The target is an Hsp70 family protein from Campylobacterales, possibly a single domain of it. The binding site is an almost entirely helical surface that mixes hydrophobic and polar side chains.

Target sequence: GLSDSEIEKMVKDAELHKEEDARKKEVIEARNQADSLAHQTQKSLDEHKTNLNENDANEIQNAINALKECVKNDNATKVELEDKTKLLAQAAQKLGEAMANKNNAEQPKKKDDDVIDAEVE

The starting binder is a nanobody: QVQLVEYGGGSVQAGGYLRLSCVASGSISEFLSVGWYRQAPGKERELVASIFFFGLTLYADSVKGRFTISRDNAKNTVYLQMNSLKPEDTAVYYCAALDFGRGGKFYWGQGTQVTVSS

Here is the predicted structure of the unmutated complex.
């Protein structure tokens, strides 16, 4: 039979294994989120590149590429993946705002339901 | 055409709470993000919170810890739970959806008034 100290070691080893699996799962989840944002932003950029000035399109593309390279790095931590994912998310949100605000530059306050669209071109 | 309709605005005393809802005419899972902006009298419209299709959230520093954005994809609804409200939170709150895949559009709702009295 097993001694009390042998049982205690087996319990501690099982808890460490469970913790390791949880950390691996968190990295996988962060990697999946990063892939999803990069994919959807790339798809959106490809569909609307001709509607963006070249500098804005390049900046978004560079952020996408940087995140994809982070995803390919087997040593990337959860924090690194999440930080770069958040940076791309912030860039995408601000770009959308800039497009909407340019459409609304002549009408800073809505008078209709239709949209705050100023000029896109 | 996507339509966004805001619900839940109203008047409340400082320290109170409100929950805003934004109902979309189409699937919210197809947007890159859906979120809330606000505009106080004499000020520019500012981002309050947004939620991306995979669950990542962004918050303005002024509301972190007090406001929570969430979504229910089955109901095509995004919520903003606003706790510990301050007079500075008084504004018209607009739901907005970012959709690079649908002609590169940023859609706005009509807005709902939130008034916080001291």
């Amino acid at each position: 039979g097993l001694s009390d100290s042998e049982i205690e070691k087996m319990v501690k080893d099982a808890e460490l294994h469970k913790e390791e699996d949880a950390r691996k799962k968190e990295v996988i989840e962060a990697r999946n989120q990063a892939d999803s944002l990069a994919h959807q932003t790339q798809k959106s950029l490809d569909e609307h590149k001709t509607n963006l000035n070249e500098n804005d399109a390049n900046e978004i593309q560079n952020a996408i590429n940087a995140l994809k390279e982070c995803v390919k790095n087997d040593n990337a931590t959860k924090v690194e993946l999440e930080d770069k994912t958040k940076l791309l998310a912030q860039a995408a949100q601000k770009l959308g705002e800039a497009m909407a605000n340019k459409n609304n530059a002549e009408q800073p306050k809505k008078k209709d339901d239709d949209v705050i669209d100023a000029e896109v071109e | 055409q996507v339509q966004l309709v805001e619900y839940g605005g109203g008047s409340v005393q400082a320290g109170g709470y409100l929950r805003l809802s934004c109902v979309a005419s189409g699937s919210i899972s197809e947007f890159l993000s859906v979120g809330w902006y606000r505009q106080a009298p004499g000020k520019e419209r500012e981002l309050v919170a947004s939620i991306f299709f995979f669950g990542l959230t962004l918050y303005a520093d002024s509301v972190k810890g007090r406001f929570t954005i969430s979504r229910d994809n089955a109901k095509n609804t995004v919520y903003l739970q606003m706790n510990s409200l301050k007079p500075e939170d008084t504004a018209v709150y607009y739901c907005a959806a970012l959709d690079f895949g649908r002609g590169g559009k940023f859609y706005w709702g009509q807005g709902t008034q939130v008034t916080v009295s001291s």

Structures and outcomes alike come from computational prediction, and none is measured. Numbering runs sequentially along each chain rather than by an antibody scheme. Each round mutates the reference, the best design so far. Mutated residues belong to the binder, and the residues they touch belong to the target.

## Round 1: position 52

Q: Phe52 in CDR2 packs against target Leu37 and Ala89. Does F52V compromise predicted binding relative to the starting design?

A: Yes, severely, and the reference stands. The model finds no convincing way to dock the variant. Valine is probably too short to cover the hydrophobic patch that the ring spans.

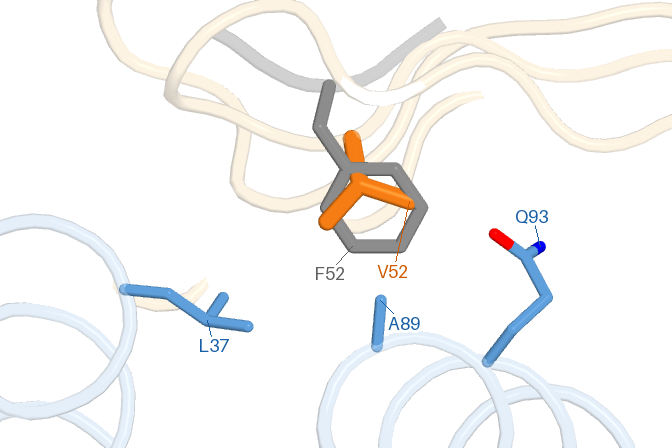
F52V is laid onto the earlier pose near target Leu37, Ala89 and Gln93, with the old side chain gray, the new one orange and target residues blue. Throughout, dashed lines are the polar contacts of just the one model drawn; the text counts only contacts that most of the models share.

## Round 2: position 104

Q: Gly104 in CDR3 only grazes target His48 and Met99. Does G104V loosen the modelled hold on the target?

A: No, the hold becomes firmer, and this variant becomes the reference. The pose shifts, and Val104 packs against His48, Leu95, Gly96 and Met99. It likely buries greasy surface that glycine leaves uncovered.

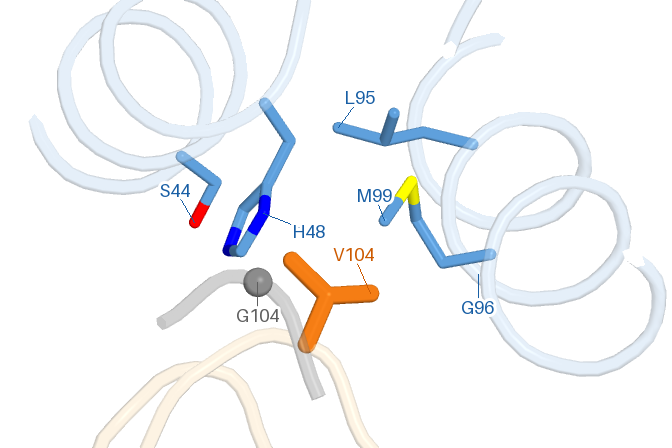
G104V is shown with target His48, Leu95, Gly96 and Met99.

## Round 3: positions 54, 56 and 101

Q: In CDR2, Phe54 rests on target Gln33, Leu37 and Thr85, and Leu56 on Lys86. Gly101 in CDR3 has no steady partner. Would F54N/L56P/G101R make the binder better?

A: Probably not; it looks far worse and is dropped. No reliable pose emerges, so neither the contacts nor the grouped mutations reveal which change is responsible.

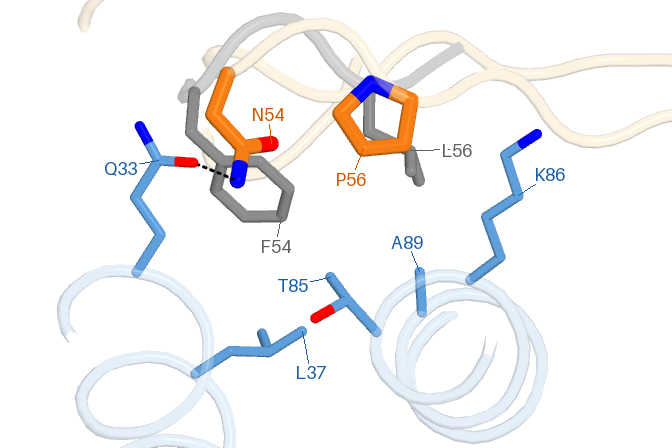
F54N and L56P are shown with target Gln33, Leu37, Thr85 and Lys86.

## Round 4: positions 33, 54 and 106

Q: Ser33 in CDR1 hydrogen-bonds to target Gln93, Phe54 covers Gln33, Leu37 and Thr85, and Phe106 in CDR3 lies on Gly96 and Glu97. Does S33A/F54N/F106L compromise predicted binding?

A: No, it is an improvement, and all three mutations carry forward. Ala33 gives up the hydrogen bond, while Leu106 keeps the ring's partners and adds target Ala100. Asn54 hydrogen-bonds to target Gln33 and Ser36, suggesting that an amide suits this polar edge. In the shifted pose, binder Leu32 also reaches target Thr41. No single mutation can take the credit, but F54N is evidently tolerable in this setting.

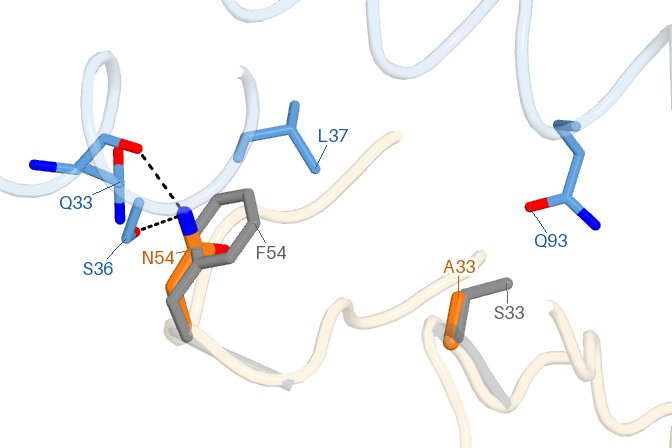
F54N and S33A are shown near target Gln33, Ser36 and Gln93, with the old binder laid onto the new pose.

## Round 5: positions 52 and 54

Q: Phe52 sits on target Leu37 and Ala89, and Asn54 bonds to Gln33 and Ser36. Does F52M/N54S weaken the computed grip?

A: Yes, greatly, so the reference is unchanged. The variant has no trustworthy pose. Methionine lacks the ring's flat face and serine lacks the amide's reach; either could matter.

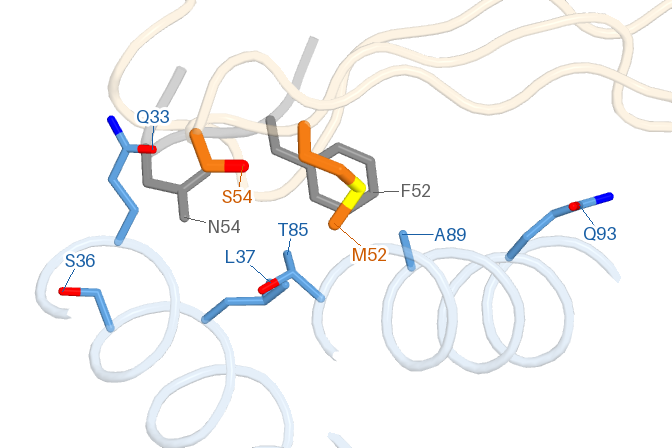
N54S and F52M are shown with target Gln33, Ser36, Leu37 and Ala89.

## Round 6: positions 56 and 101

Q: Leu56 now touches target Thr85, and the backbone of Gly101 hydrogen-bonds to His48. Would L56P/G101H improve the binder?

A: Probably, yes, and the pair joins the reference. The pose shifts, with Pro56 packing against Gln33 and Thr85 and His101 keeping the backbone bond. Proline may stiffen CDR2, though its effect is not isolated. With F54N and L56P both accepted, suspicion for round 3 falls on G101R or on that particular combination.

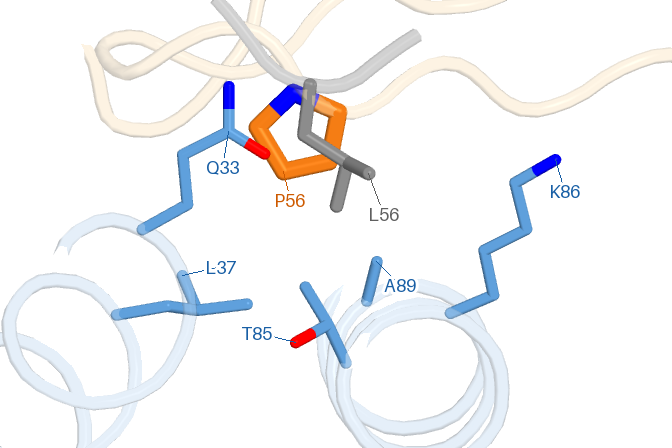
L56P is shown with target Gln33, Leu37 and Thr85.

## Round 7: position 106

Q: Leu106 lies against target Gly96 and Glu97. Is L106K predicted to compromise binding?

A: Yes, badly, and leucine stays. Lys106 forms a salt bridge with Glu97 and touches Ala100, but leaves Gly96. Other contacts rearrange, and binder Phe100 loses its backbone bond to target Ser44. An exposed salt bridge probably repays little of the lost hydrophobic cover, which both phenylalanine and leucine supply.

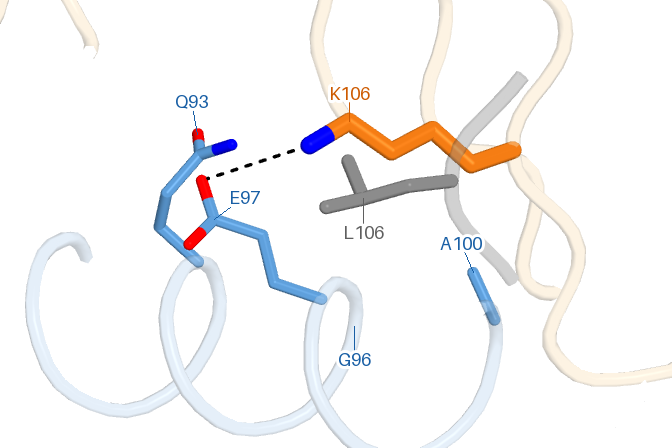
L106K is shown with target Gly96, Glu97 and Ala100.

## Round 8: positions 56, 100 and 104

Q: Pro56 touches target Gln33 and Thr85. In CDR3, Phe100 packs against Ser44, Ile60 and Ala92, and Val104 against Leu52, Leu95 and Met99. Does P56E/F100Y/V104M reduce the predicted hold?

A: Yes, the hold is reduced, and the variant is set aside. The binder docks differently: Tyr100 moves to Gln33 and Leu37, and Met104 to Leu37, Thr41 and Ala92. Glu56 pairs with Lys86 but approaches the like-charged Asp83. The bulkier CDR3 residues may not fit their former places, although the causes cannot be separated.

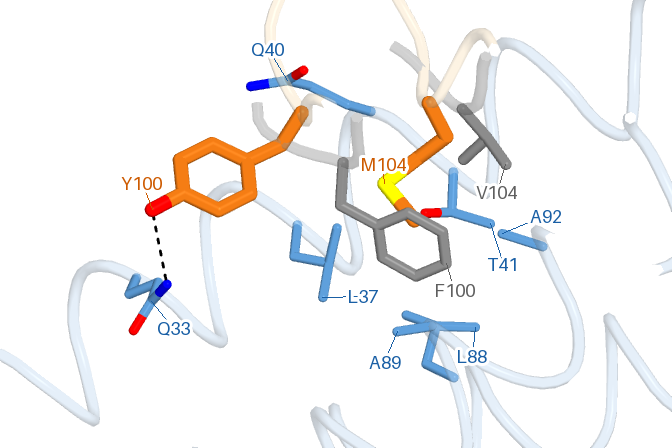
V104M and F100Y are shown near target Gln33, Leu37, Thr41 and Ala92, with the old binder laid onto the new pose.

## Round 9: positions 50, 102 and 103

Q: Ser50 in CDR2 hydrogen-bonds to target Gln93. In CDR3, Arg102 brushes His48, and the backbone of Gly103 bonds to it. Would S50R/R102K/G103D make a better binder?

A: Probably not; it looks much worse and is discarded. The model cannot place it with confidence. Arginine may crowd Gln93, or aspartate may disturb a turn that needs glycine.

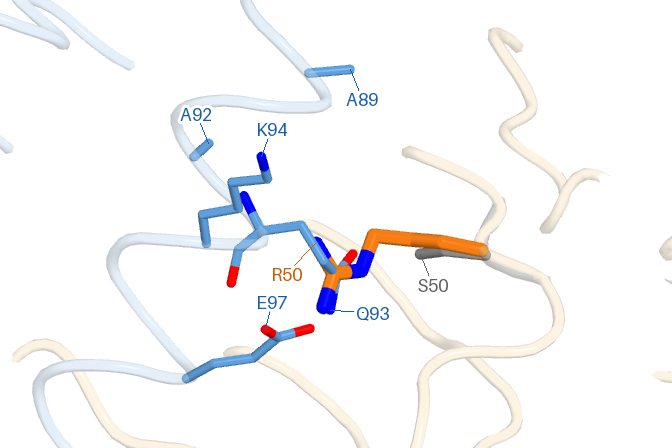
S50R is laid onto the earlier pose near target Ala92, Gln93 and Glu97.

## Round 10: positions 100 and 105

Q: Phe100 nestles among target Ser44, Ile60 and Ala92, while Lys105 in CDR3 has no lasting contact. Does F100L/K105F compromise modelled binding?

A: Yes, heavily, and neither mutation is kept. No dependable pose remains. Leucine may underfill the ring's site, but the new aromatic residue at 105 could also upset the loop.

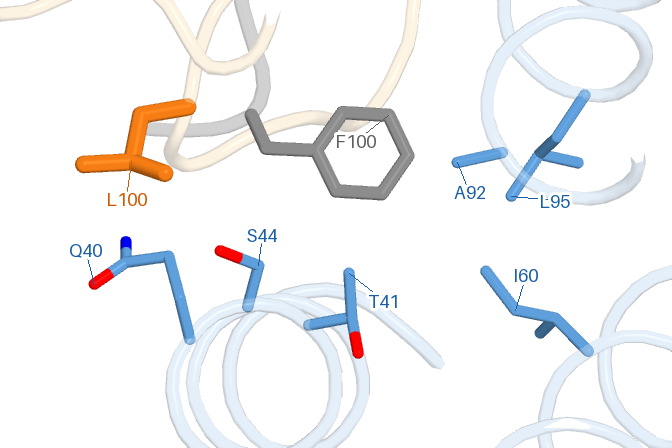
F100L is laid onto the earlier pose near target Ser44, Ile60 and Ala92.

## Round 11: positions 32, 53 and 56

Q: Leu32 in CDR1 touches target Thr41, Phe53 in CDR2 lies across Ser36, Leu37 and Gln40, and Pro56 meets Gln33 and Thr85. Is L32H/F53L/P56Q expected to loosen the hold?

A: Yes, by a large margin, and the reference stays. Docking becomes uncertain. These mutations shrink or add polarity to side chains along one target helix, plausibly eroding the packing there.

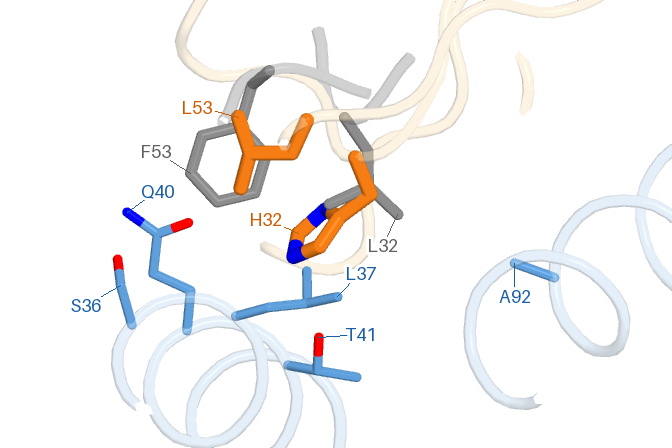
L32H and F53L are shown with target Ser36, Leu37, Gln40 and Thr41.

## Round 12: positions 52 and 57

Q: Phe52 covers target Leu37, Ala89 and Ala92, and its CDR2 neighbour Thr57 hardly reaches Lys86. Would F52L/T57Y be an improvement?

A: Probably not; it looks far worse and goes no further. The pose shifts, Leu52 of the binder packs against Gln90 instead, and Tyr57 finds no stable partner. Together with the valine and methionine variants, this suggests that hydrophobicity without the ring is insufficient, though only F52V is tested alone.

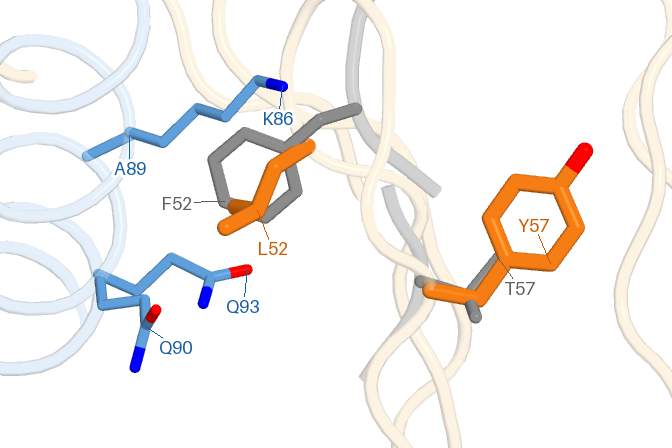
F52L and T57Y are shown near target Lys86, Ala89 and Gln90, with the old binder laid onto the new pose.

## Round 13: positions 33, 54 and 58

Q: Ala33 skims target Gln93, Asn54 hydrogen-bonds to Gln33, and Leu58 in CDR2 packs against Ala89, Gln90 and Gln93. Does A33V/N54L/L58V compromise predicted binding?

A: Yes, sharply, and the reference holds. No credible pose is found. Leucine cannot replace the amide's hydrogen bonding, and valine may be too large at 33 or too short at 58.

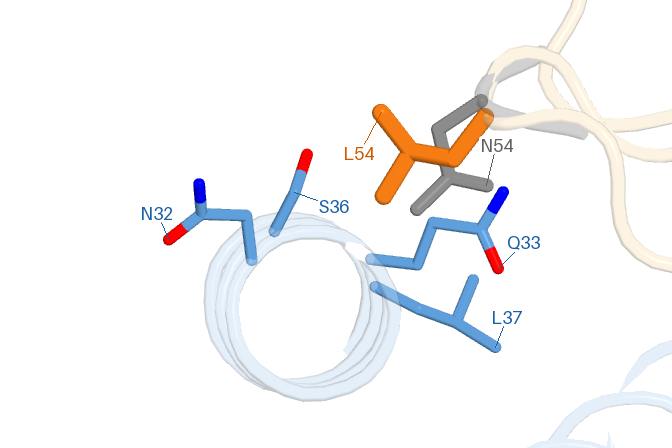
N54L is laid onto the earlier pose near target Gln33, Ser36 and Leu37.

## Round 14: positions 54, 101 and 102

Q: Asn54 bonds to target Gln33, the His101 backbone bonds to His48, and Arg102 lightly touches His48. Does N54F/H101G/R102P reduce the computed hold?

A: Yes, drastically, so it is not adopted. Phe54 settles on Ser36 and Gln40, while binder Phe53 loses Leu37 and Gln40 and binder Leu32 loses Thr41. Neither Gly101 nor Pro102 keeps a steady contact. The restored ring may displace its neighbour, and proline may distort CDR3.

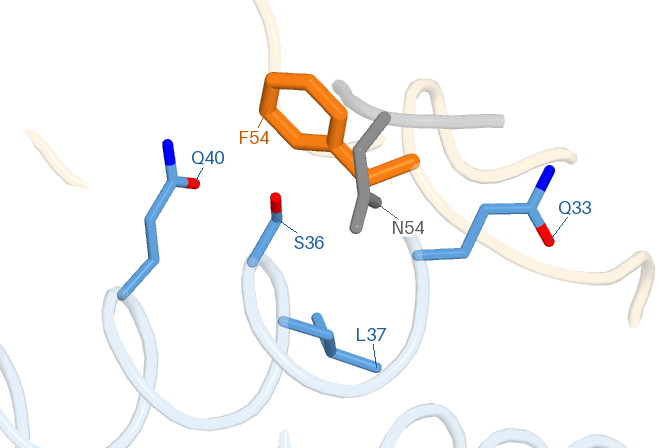
N54F is shown with target Gln33, Ser36, Leu37 and Gln40.

## Round 15: position 102

Q: Arg102 makes only glancing contact with target His48. Would R102D make the binder better?

A: Probably not; it looks worse, and arginine stays. Asp102 is just as marginal a contact, but binder Phe100 loses its backbone bond to target Ser44. Local contacts do not explain this; the charge reversal may act through loop shape.

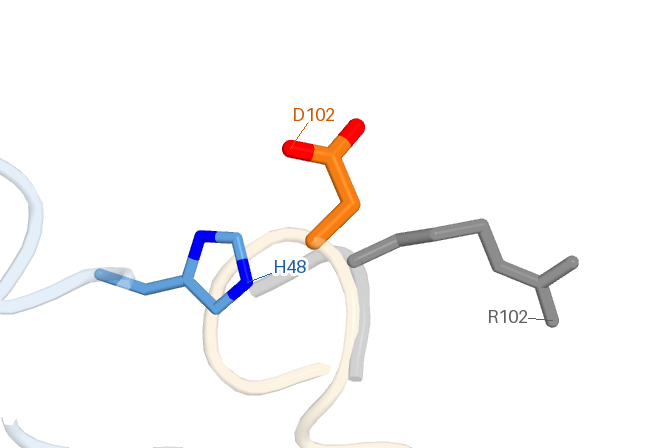
R102D is shown beside target His48, with the old binder laid onto the new pose.

## Round 16: positions 54 and 105

Q: Asn54 hydrogen-bonds to target Gln33, and Lys105 has no regular partner. Does N54F/K105Y compromise predicted binding?

A: Yes, severely, and the reference is retained. Phe54 scarcely meets Gln33, and Tyr105 packs against target Asn103. Binder Leu32 and Phe53 lose the same contacts as in round 14, which points toward the shared N54F. Phenylalanine serves at 54 in the starting design, but apparently fits the later pose poorly.

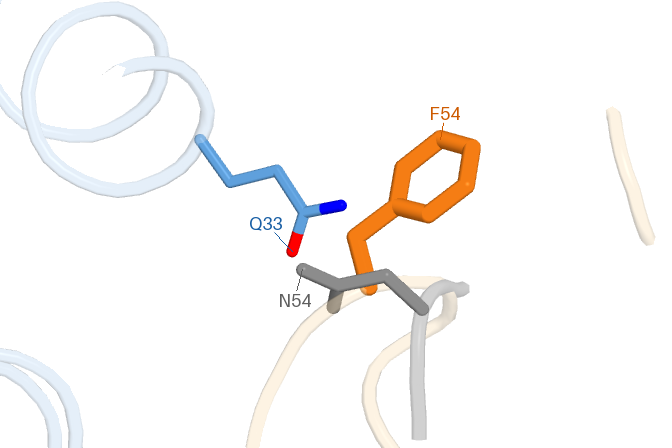
N54F is shown beside target Gln33, with the old binder laid onto the new pose.

## The final design

The best design comes from round 6 and carries S33A/F54N/L56P/G101H/G104V/F106L. It is predicted to bind far better than the start, with a confidently modelled interface.

Final sequence: QVQLVEYGGGSVQAGGYLRLSCVASGSISEFLAVGWYRQAPGKERELVASIFFNGPTLYADSVKGRFTISRDNAKNTVYLQMNSLKPEDTAVYYCAALDFHRGVKLYWGQGTQVTVSS

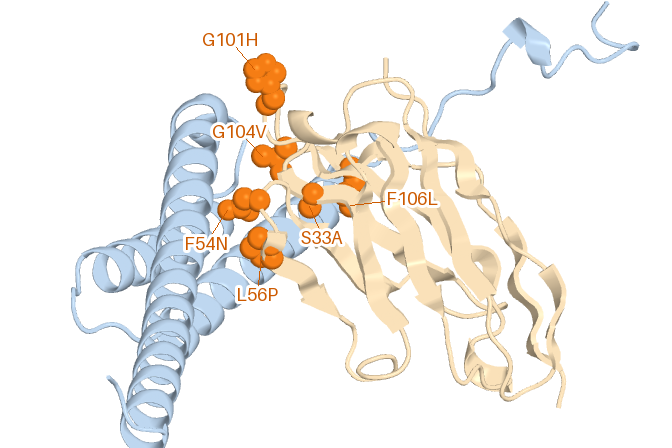
The final complex shows the target in pale blue, the binder in pale orange and the side chains that differ from the start as orange spheres.

## What this target wants

The predictions favor a hydrophobic, aromatic centre: binder Phe52 over target Leu37, Ala89 and Ala92, Phe53 along Ser36, Leu37 and Gln40, and Phe100 among Ser44, Ile60 and Ala92. Around it they favor aliphatic side chains, with binder Val104 on target Leu52, Leu95 and Met99, Leu106 on Gly96 and Glu97, and further packing from binder Leu32, Pro56, Leu58 and Leu98. The evidence is cleanest for positions 52, 104 and 106, each tested alone.

The favored polar contacts use uncharged groups. Binder Asn54 bonds to target Gln33, binder Ser50 and framework Tyr37 bond to Gln93, and the CDR3 backbone bonds to Ser44 and His48.

The predictions argue against shrinking the central rings, trading the packing at 106 for a salt bridge, or making 102 acidic. Less certainly, because these mutations come in groups, they also disfavor replacing Asn54 in the final pose, enlarging Ser50 or putting an aromatic residue at 105.